Sequential replacements in a 78-residue minibinder against a winged helix-turn-helix protein from Massilia

The target is a winged helix-turn-helix domain-containing protein from Massilia, and the sequence shown may be one domain of it.
Target sequence: MDDKDDKDDKDDDKAGRMDEGIAVKVRLLRGGKIAMGPGKADLLDAIGRTGSISAAARAMGMSYRRAWLLVDIMNRSFGAPLVRSAAGGSRGGGAKVTATGMQVLTHYRAMQAAASAAAGPHAAALSKLLRPGD
Starting binder sequence, the first baseline: EADISKYMLNTGGPNRKAMKEWLKKEAGIDPDDVDEEDEDEEYDEELDKAFMKAMKKALKKIFKKEGLSTKALDFFDQ

This is the structural model for those sequences.
């Protein structure tokens, strides 16, 4: 029960980019609030997969309170809701990602990927300046 | 059902008004005014369970006082 090979994630021959951890976090801002970011995008994915905000929160190791709040912010940040309530869930509280939510998620993931690619050469340069070891 | 719509969604779970009021009371959070970072909030399972239990208890008291069925509050047991 261990698909987790600890060998495939760390011992790269290449300097810098193959084994690090450059994390480019992109945030879309609107009206002084974060309309979309990595955590909100992951939450949209989890809601689509699980069918409820409660289940999505559990899957992400996130409190229901925080998941609810992130959904509320997203739904008020865009011109249409990204998450709607739906029938389902074992004790109610089912939810679905709307068509607008899927569009936002798709564009956000593309934006994040583009930003990460553009940062690559600079991340590699910074990695060479990091303290050696570990 | 319609009697509980002041507090609960038709699909289950608290409506926005109820959740907003409770977040202000129990966590000092105003949903209309929060500036959330996407950095990970430390997950505290005990705090989350306490928050859900407290909300259920407060709504149960209100529902009983108003003669409303408390079945929809099973949502908070998730």
């Amino acid at each position: 029960m261990d698909d987790k090979d600890d060998k495939d994630d760390k011992d790269d021959d290449k300097a810098g980019r193959m084994d690090e951890g450059i994390a480019v976090k992109v945030r879309l801002l609107r009206g002084g609030k974060i309309a979309m970011g990595p955590g909100k995008a992951d939450l949209l994915d989890a809601i689509g997969r699980t069918g409820s905000i409660s289940a999505a929160a559990r899957a992400m190791g996130m409190s229901y309170r925080r998941a609810w709040l992130l959904v509320d912010i997203m739904n008020r940040s865009f011109g249409a809701p990204l998450v709607r309530s739906a029938a389902g869930g074992s004790r109610g509280g089912g939810a679905k990602v709307t068509a607008t939510g899927m569009q936002v998620l798709t564009h956000y993931r593309a934006m994040q990927a583009a930003a990460s690619a553009a940062a690559g050469p600079h991340a590699a340069a910074l990695s060479k300046l990091l303290r050696p070891g570990d | 059902e319609a009697d509980i719509s002041k507090y609960m969604l038709n699909t289950g779970g608290p409506n926005r008004k109820a959740m907003k009021e409770w977040l202000k009371k129990e966590a000092g959070i105003d949903p209309d005014d929060v500036d959330e970072e996407d950095e990970d909030e430390e997950y505290d399972e005990e705090l989350d369970k306490a928050f859900m239990k407290a909300m259920k208890k407060a709504l149960k008291k209100i529902f009983k006082k108003e003669g409303l069925s408390t079945k929809a509050l099973d949502f908070f047991d998730q």
Every structure and every effect on binding reported here was computed, not measured.

The first variant carried the replacement Y43M, in a binder loop, and it was far less likely to bind, by the model. In the baseline, Y43 lay against G61, M62 and S63 of the target. With M43 the model settled on no dependable placement of the binder, so no new contacts can be described. Methionine has neither the aromatic ring nor the hydroxyl of tyrosine, and that loss may have mattered here. The starting design remained the baseline.

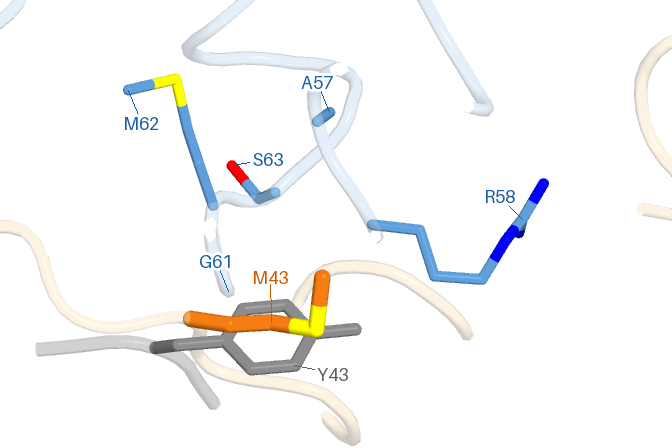
Close-up of Y43M, with the old side chain in gray, the new one in orange and target residues A57, R58, G61, M62 and S63 in blue. Only one of the repeated predictions is pictured each time, with dashes for its possible hydrogen bonds; the description keeps to bonds found in a majority of the models.

K24L replaced a lysine on binder helix 2 with leucine. This variant ranked far worse than the baseline. K24 had made no steady contact with the target, and the modelled complex with L24 had no reliable arrangement to compare. The replacement exchanged a charged side chain for a greasy one, but the contacts do not explain why the predicted loss was so large. The baseline was unchanged.

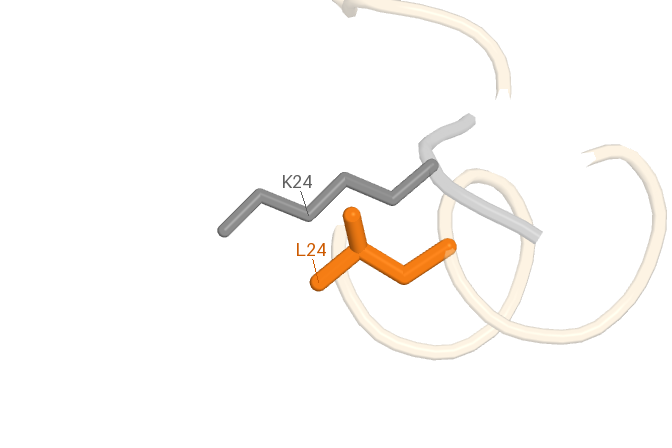
Close-up of K24L, with the variant laid onto the earlier design's pose and no target residue close enough to be drawn.

Two replacements were then made together: R16E on helix 2 and E41D in the long acidic loop. The pair was predicted to impair binding severely. In the baseline, R16 rested on the target's W68 and D72 and formed a salt bridge with D72, although it also sat near the like charge of R76. E41 paired with the target's R65 and R66. The model gave no trustworthy pose for the variant. An acid at position 16 would probably be repelled by D72, but the two changes were not separated. Neither was kept.

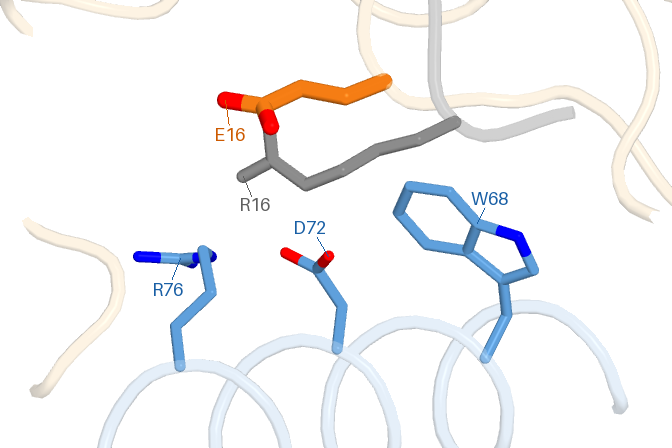
Close-up of R16E, with target residues W68, D72 and R76.

E39D shortened an acidic side chain in the same loop, and it was predicted to be neutral. E39 had lain along the target's K25 and formed a salt bridge with it. D39 instead paired with R27, touched P38, and made a side-chain hydrogen bond to the backbone of G39. Elsewhere, the binder's D32 gained a salt bridge with the target's R76, while E41 lost its salt bridge with R65. Since both side chains are acids and the target is basic here, one pairing may simply have stood in for another. The baseline stayed as it was.

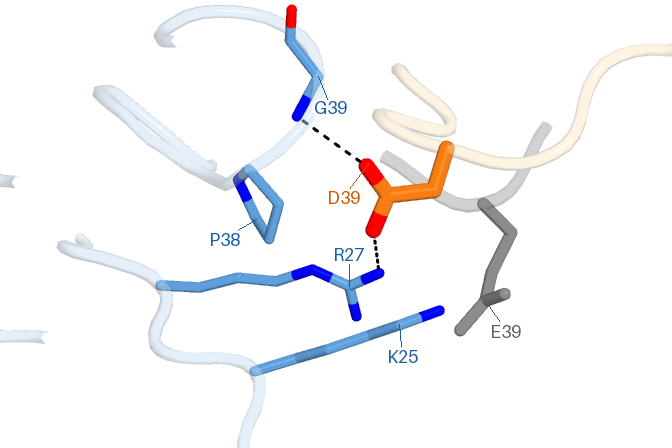
Close-up of E39D, with target residues K25, R27, P38 and G39.

The next variant combined R16K and L23M, both on helix 2. Computed binding went down by a large margin. R16 had its salt bridge with the target's D72 and its contact with W68, while L23 lay against R65, W68 and L69. No firm pose emerged for K16 and M23, so their contacts are unknown. Lysine keeps the positive charge of arginine, which suggests that charge alone was not enough, though the companion change at L23 leaves the cause open. The baseline did not move.

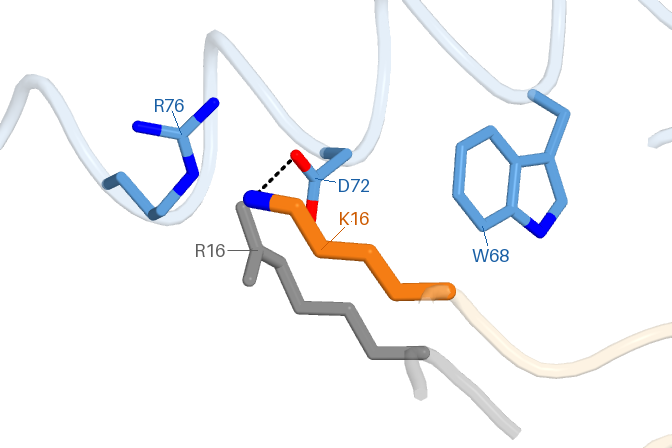
Close-up of R16K, with target residues W68, D72 and R76.

E37G, a single replacement in the acidic loop, was predicted to be strongly deleterious. E37 had held the target's R66 through a hydrogen bond from its own backbone. That kind of bond does not depend on the side chain, yet the model no longer placed the binder with any certainty once G37 was present. Glycine makes a chain more flexible, and a looser loop may have been the problem. The variant was set aside.

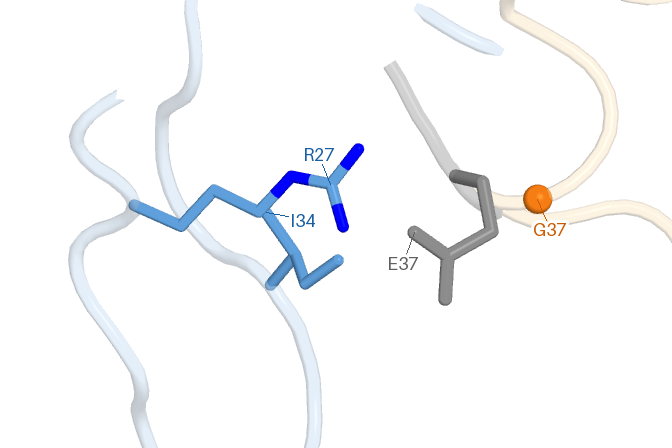
Close-up of E37G, with target residues R27 and I34.

D32P, also in the loop, ranked far worse than the baseline. D32 had formed a hydrogen bond to the target's K33 through its backbone. The model offered no secure pose for P32. Proline restricts the backbone and carries no charge, so it may have disturbed the local shape on which that bond relied. The starting design was still the baseline.

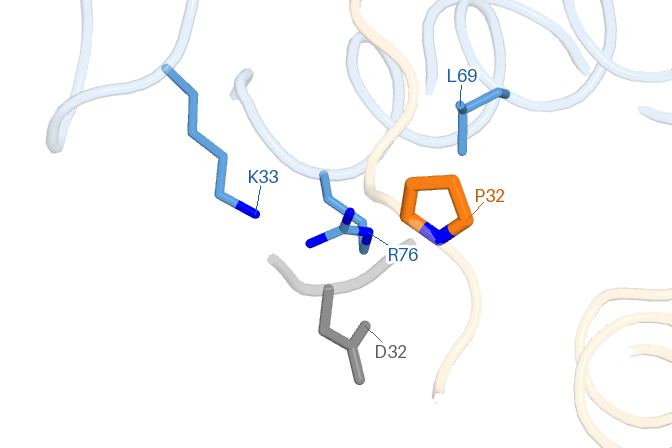
Close-up of D32P, with the variant laid onto the earlier design's pose and target residues K33, L69 and R76.

F51M on helix 3 and D74F on helix 4 were introduced together. By the model, this variant was much less likely to bind. F51 had covered the target's R65, whereas D74 had only grazed R91. Neither new side chain could be assigned contacts, because the predicted complex was not well defined. Loss of the aromatic ring beside R65 may have contributed, but the pair does not show which replacement did the harm. Neither was carried forward.

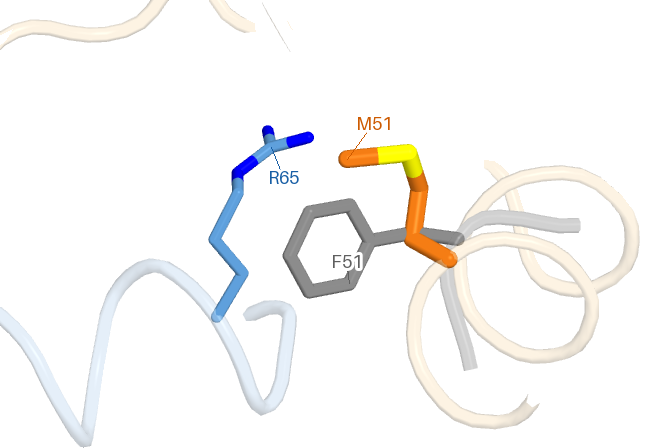
Close-up of F51M, with target residue R65.

The next pair was R16H on helix 2 and E37D in the acidic loop. It was predicted to improve binding, and both replacements entered the baseline. H16 kept its contact with the target's W68 and exchanged the salt bridge with D72 for a hydrogen bond. D37 lay against R27 and formed a salt bridge with it, where E37 had used only its backbone, toward R66. The whole pose also shifted: the binder's S5 came to touch S85 and hydrogen-bond to the backbone of G94, and M8 reached Y64, while T11 gave up its contacts with S85 and A86. The new charge pairing at R27 may have helped, but the two replacements were not tested apart.

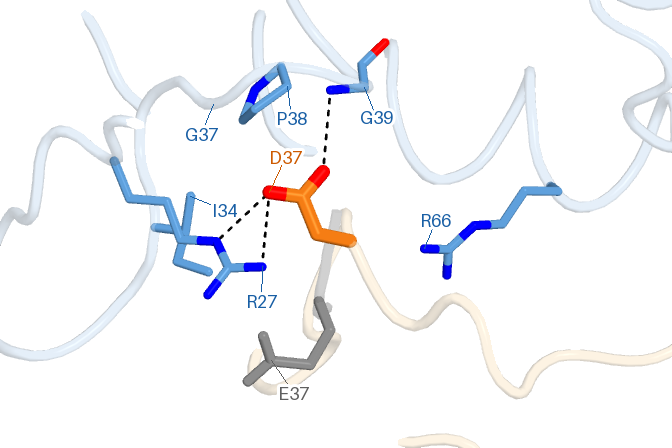
Close-up of E37D, with target residues R27, I34, G37, P38, G39 and R66.

D38E was tried on this new baseline, and binding was predicted to stay about the same. D38, in the loop, came only marginally near the target's R66, and E38 did likewise. The one recorded difference lay next door, where the binder's E36 lost a side-chain hydrogen bond to the backbone of K40. Keeping the acidic charge probably left this spot much as it had been. D38 was retained.

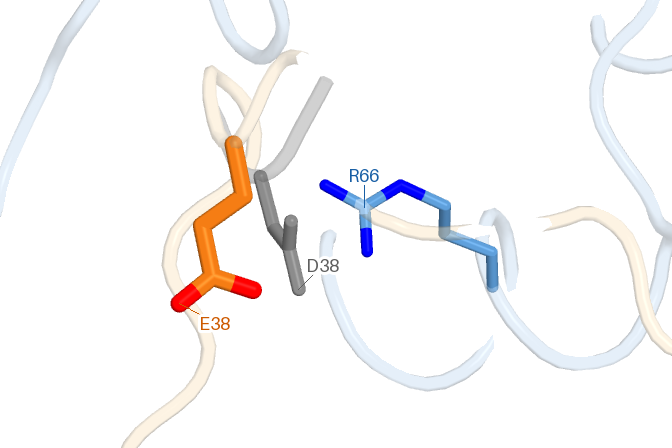
Close-up of D38E, with target residue R66.

D48A removed an acid from helix 3, and the variant ranked far worse. In the baseline, D48 made a hydrogen bond to the target's S63 and a salt bridge with R65. Alanine can form neither with its side chain, and the model did not find a convincing pose without them. Because this was the only replacement, the predicted loss can be assigned to position 48, most likely to the missing charge and polarity. D48 stayed.

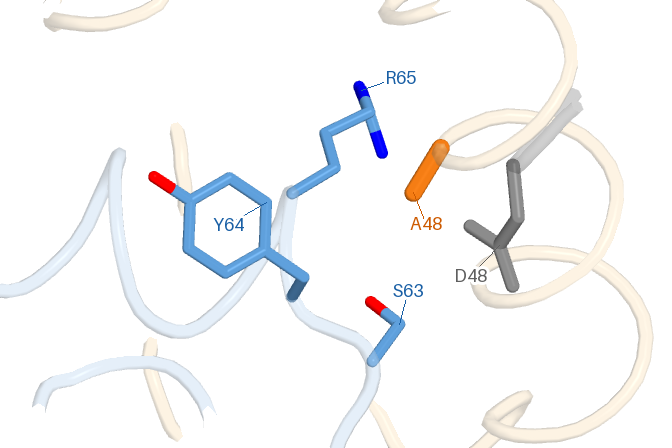
Close-up of D48A, with target residues S63, Y64 and R65.

S5M, on helix 1, was predicted to be beneficial and became part of the baseline. S5 had touched the target's S85 and G93 and hydrogen-bonded to the backbone of G94. M5 kept the first two contacts but lost the hydrogen bond. Around it, the binder's K20 gained a salt bridge with D72, and I29 and P31 both reached L69; in exchange, L9 left S85, H16 left W68 and E36 left G37. The longer, greasier side chain may have covered this surface better than serine did, at a cost of one polar bond.

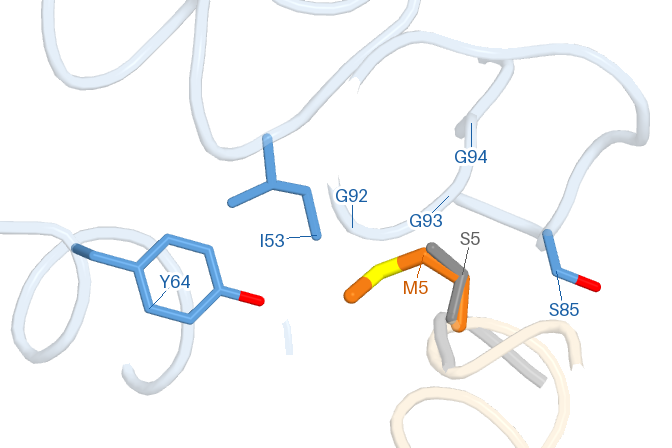
Close-up of S5M, with target residues I53, Y64, S85, G92, G93 and G94.

One turn further along helix 1, M8F was far less likely to bind, by the model. M8 had rested on the target's Y64 and W68 and also bonded to W68 through its backbone. F8 kept only the contact with W68. The binder's L9 gained V83, but I4 lost G92 and E41 lost its contact with R66. The rigid ring of phenylalanine may have fitted less well than the slim, flexible methionine. M8 was retained.

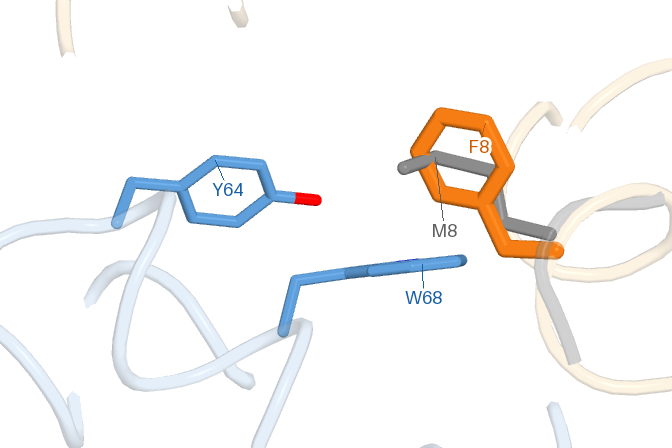
Close-up of M8F, with target residues Y64 and W68.

M8V, at the same position, also ranked worse, though not by as much. V8, like F8, touched W68 but lost both Y64 and the backbone hydrogen bond to W68. The binder's D38 gained a backbone hydrogen bond to R66, which did not make up the difference. Valine is shorter than methionine and perhaps could not span both aromatic residues. The baseline again kept M8.

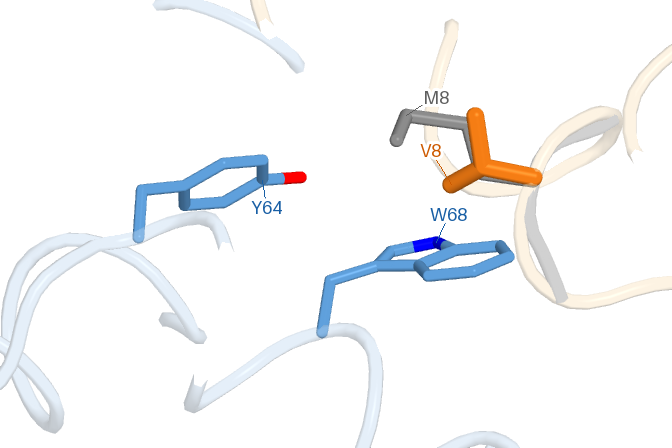
Close-up of M8V, with target residues Y64 and W68.

N10D and D33N, in two separate binder loops, were made together. Computed binding went up, and both were carried into the baseline. Neither position had a steady contact with the target before or after. The pair moves a negative charge from one loop to the other without altering the total, but the contacts do not explain the gain, nor do they show which replacement was responsible.

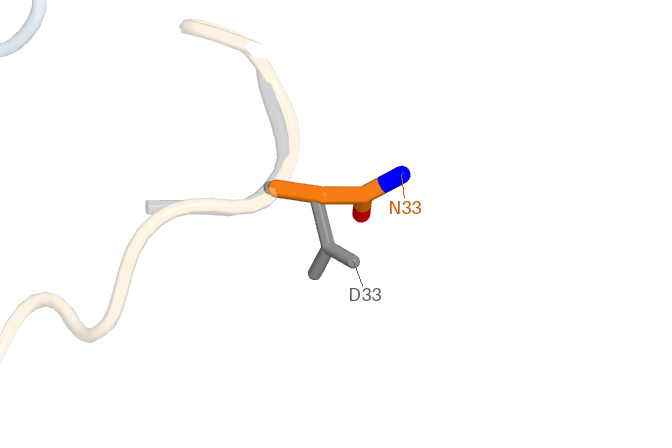
Close-up of D33N, with no target residue close enough to be drawn.

L9F on helix 1 was then paired with F75L on helix 4, and the result was predicted to be strongly deleterious. L9 had rested on the target's I53 and R84; F9 kept I53 and moved onto W68 and V71. F75 had lain against S54, Y64, R91 and G92, and L75 held none of them steadily. The pose shifted as well. The binder's L23 gained R65, E36 a salt bridge with K40, and D48 a hydrogen bond to the backbone of R65, while M8 lost W68, K20 lost D72 and I29 lost L69. Losing the aromatic ring at position 75 is a plausible cause, but the change at L9 cannot be excluded. The baseline was unchanged.

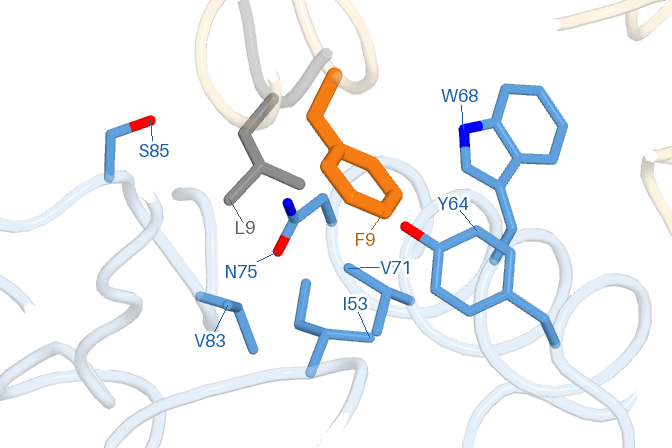
Close-up of L9F, with target residues I53, Y64, W68, V71, N75, V83 and S85.

M5S, which restored the original serine, was combined with L9F. This variant, too, ranked far worse. S5 recovered its hydrogen bond to the backbone of the target's G94 and kept S85 and G93. F9 touched more residues than L9 had, adding V71, V83 and S85 to I53 and R84. Elsewhere, H16 regained W68, L23 gained L69 and E36 paired with K40, but M8 and P31 both lost W68, and P31 also lost L69. The bulk of F9 may have displaced these neighbors, although the return to serine could equally have contributed. Neither replacement was adopted.

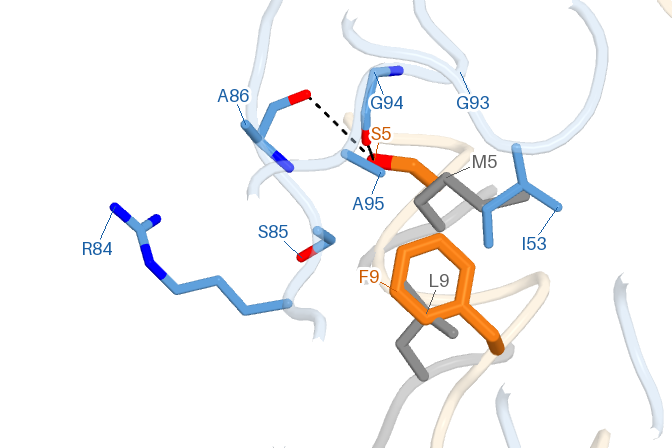
Close-up of L9F and M5S, with target residues I53, R84, S85, A86, G93, G94 and A95.

D35E in the loop and F75Y on helix 4 formed another pair, and it was predicted to impair binding greatly. E35 kept the backbone hydrogen bond to the target's R66 that D35 had made. Y75 kept R91 but lost S54, Y64 and G92. The binder's L9 exchanged I53 for S85, L23 exchanged W68 for L69, H16 gained D72 and M8 lost W68. The added hydroxyl may have suited this mostly nonpolar contact poorly, though the two changes were not isolated. The baseline kept D35 and F75.

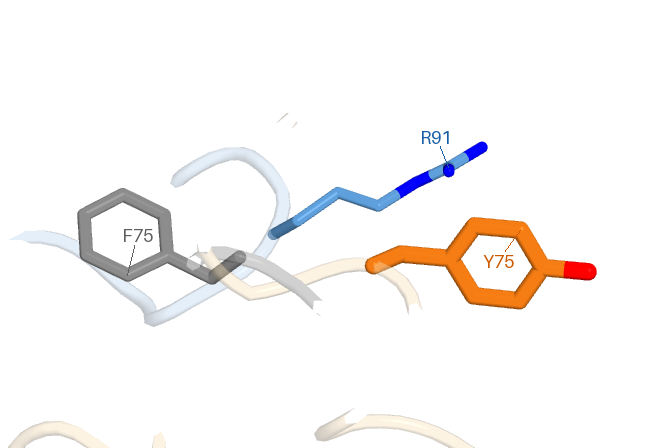
Close-up of F75Y, with the old binder laid onto the new pose and target residue R91.

The best design overall was therefore the baseline carrying S5M, N10D, R16H, D33N and E37D, which ranked far better than the starting design by the model.
Final binder sequence: EADIMKYMLDTGGPNHKAMKEWLKKEAGIDPDNVDEDDEDEEYDEELDKAFMKAMKKALKKIFKKEGLSTKALDFFDQ

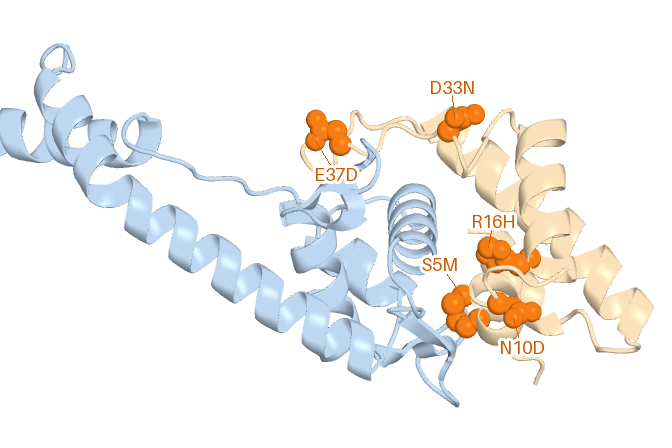
The whole final complex, with the target in pale blue, the binder in pale orange and the side chains that differ from the start as orange spheres.

Taken together, the predictions favor a binder that offers this target two kinds of surface. The first is greasy. On helix 1, M5 covers the target's S85, G93 and G94, M8 covers Y64 and W68, and L9 covers I53 and R84. Methionine was favored over serine at position 5, and over both phenylalanine and valine at position 8. Leucine at position 9 looks preferable to phenylalanine, but both tests of F9 included a second replacement. F75 lies against S54, Y64, R91 and G92, and neither leucine nor tyrosine did well there, again with other changes present. F51 spans Y64, R65 and W68; its aromatic ring seems worth keeping, with the same reservation.

The second surface is acidic, and it faces the target's lysines and arginines. D37 pairs with R27, E39 with K25 and R27, E41 with R65 and R66, and D48 with R65. The predictions favor keeping D48 most clearly, since its replacement by alanine was tested alone. At positions 38 and 39, aspartate and glutamate appeared interchangeable. At position 37 aspartate belonged to a favorable pair, whereas glycine alone was strongly unfavorable. Proline at position 32 is also best avoided.

Position 16 faces the target's D72, with R76 nearby. Histidine was part of a favorable pair there, while glutamate and lysine appeared only in unfavorable ones, so the preference is suggestive, not settled. Finally, contacts are an incomplete guide: K24L was predicted to be harmful and the N10D and D33N pair helpful, although none of these positions steadily touched the target.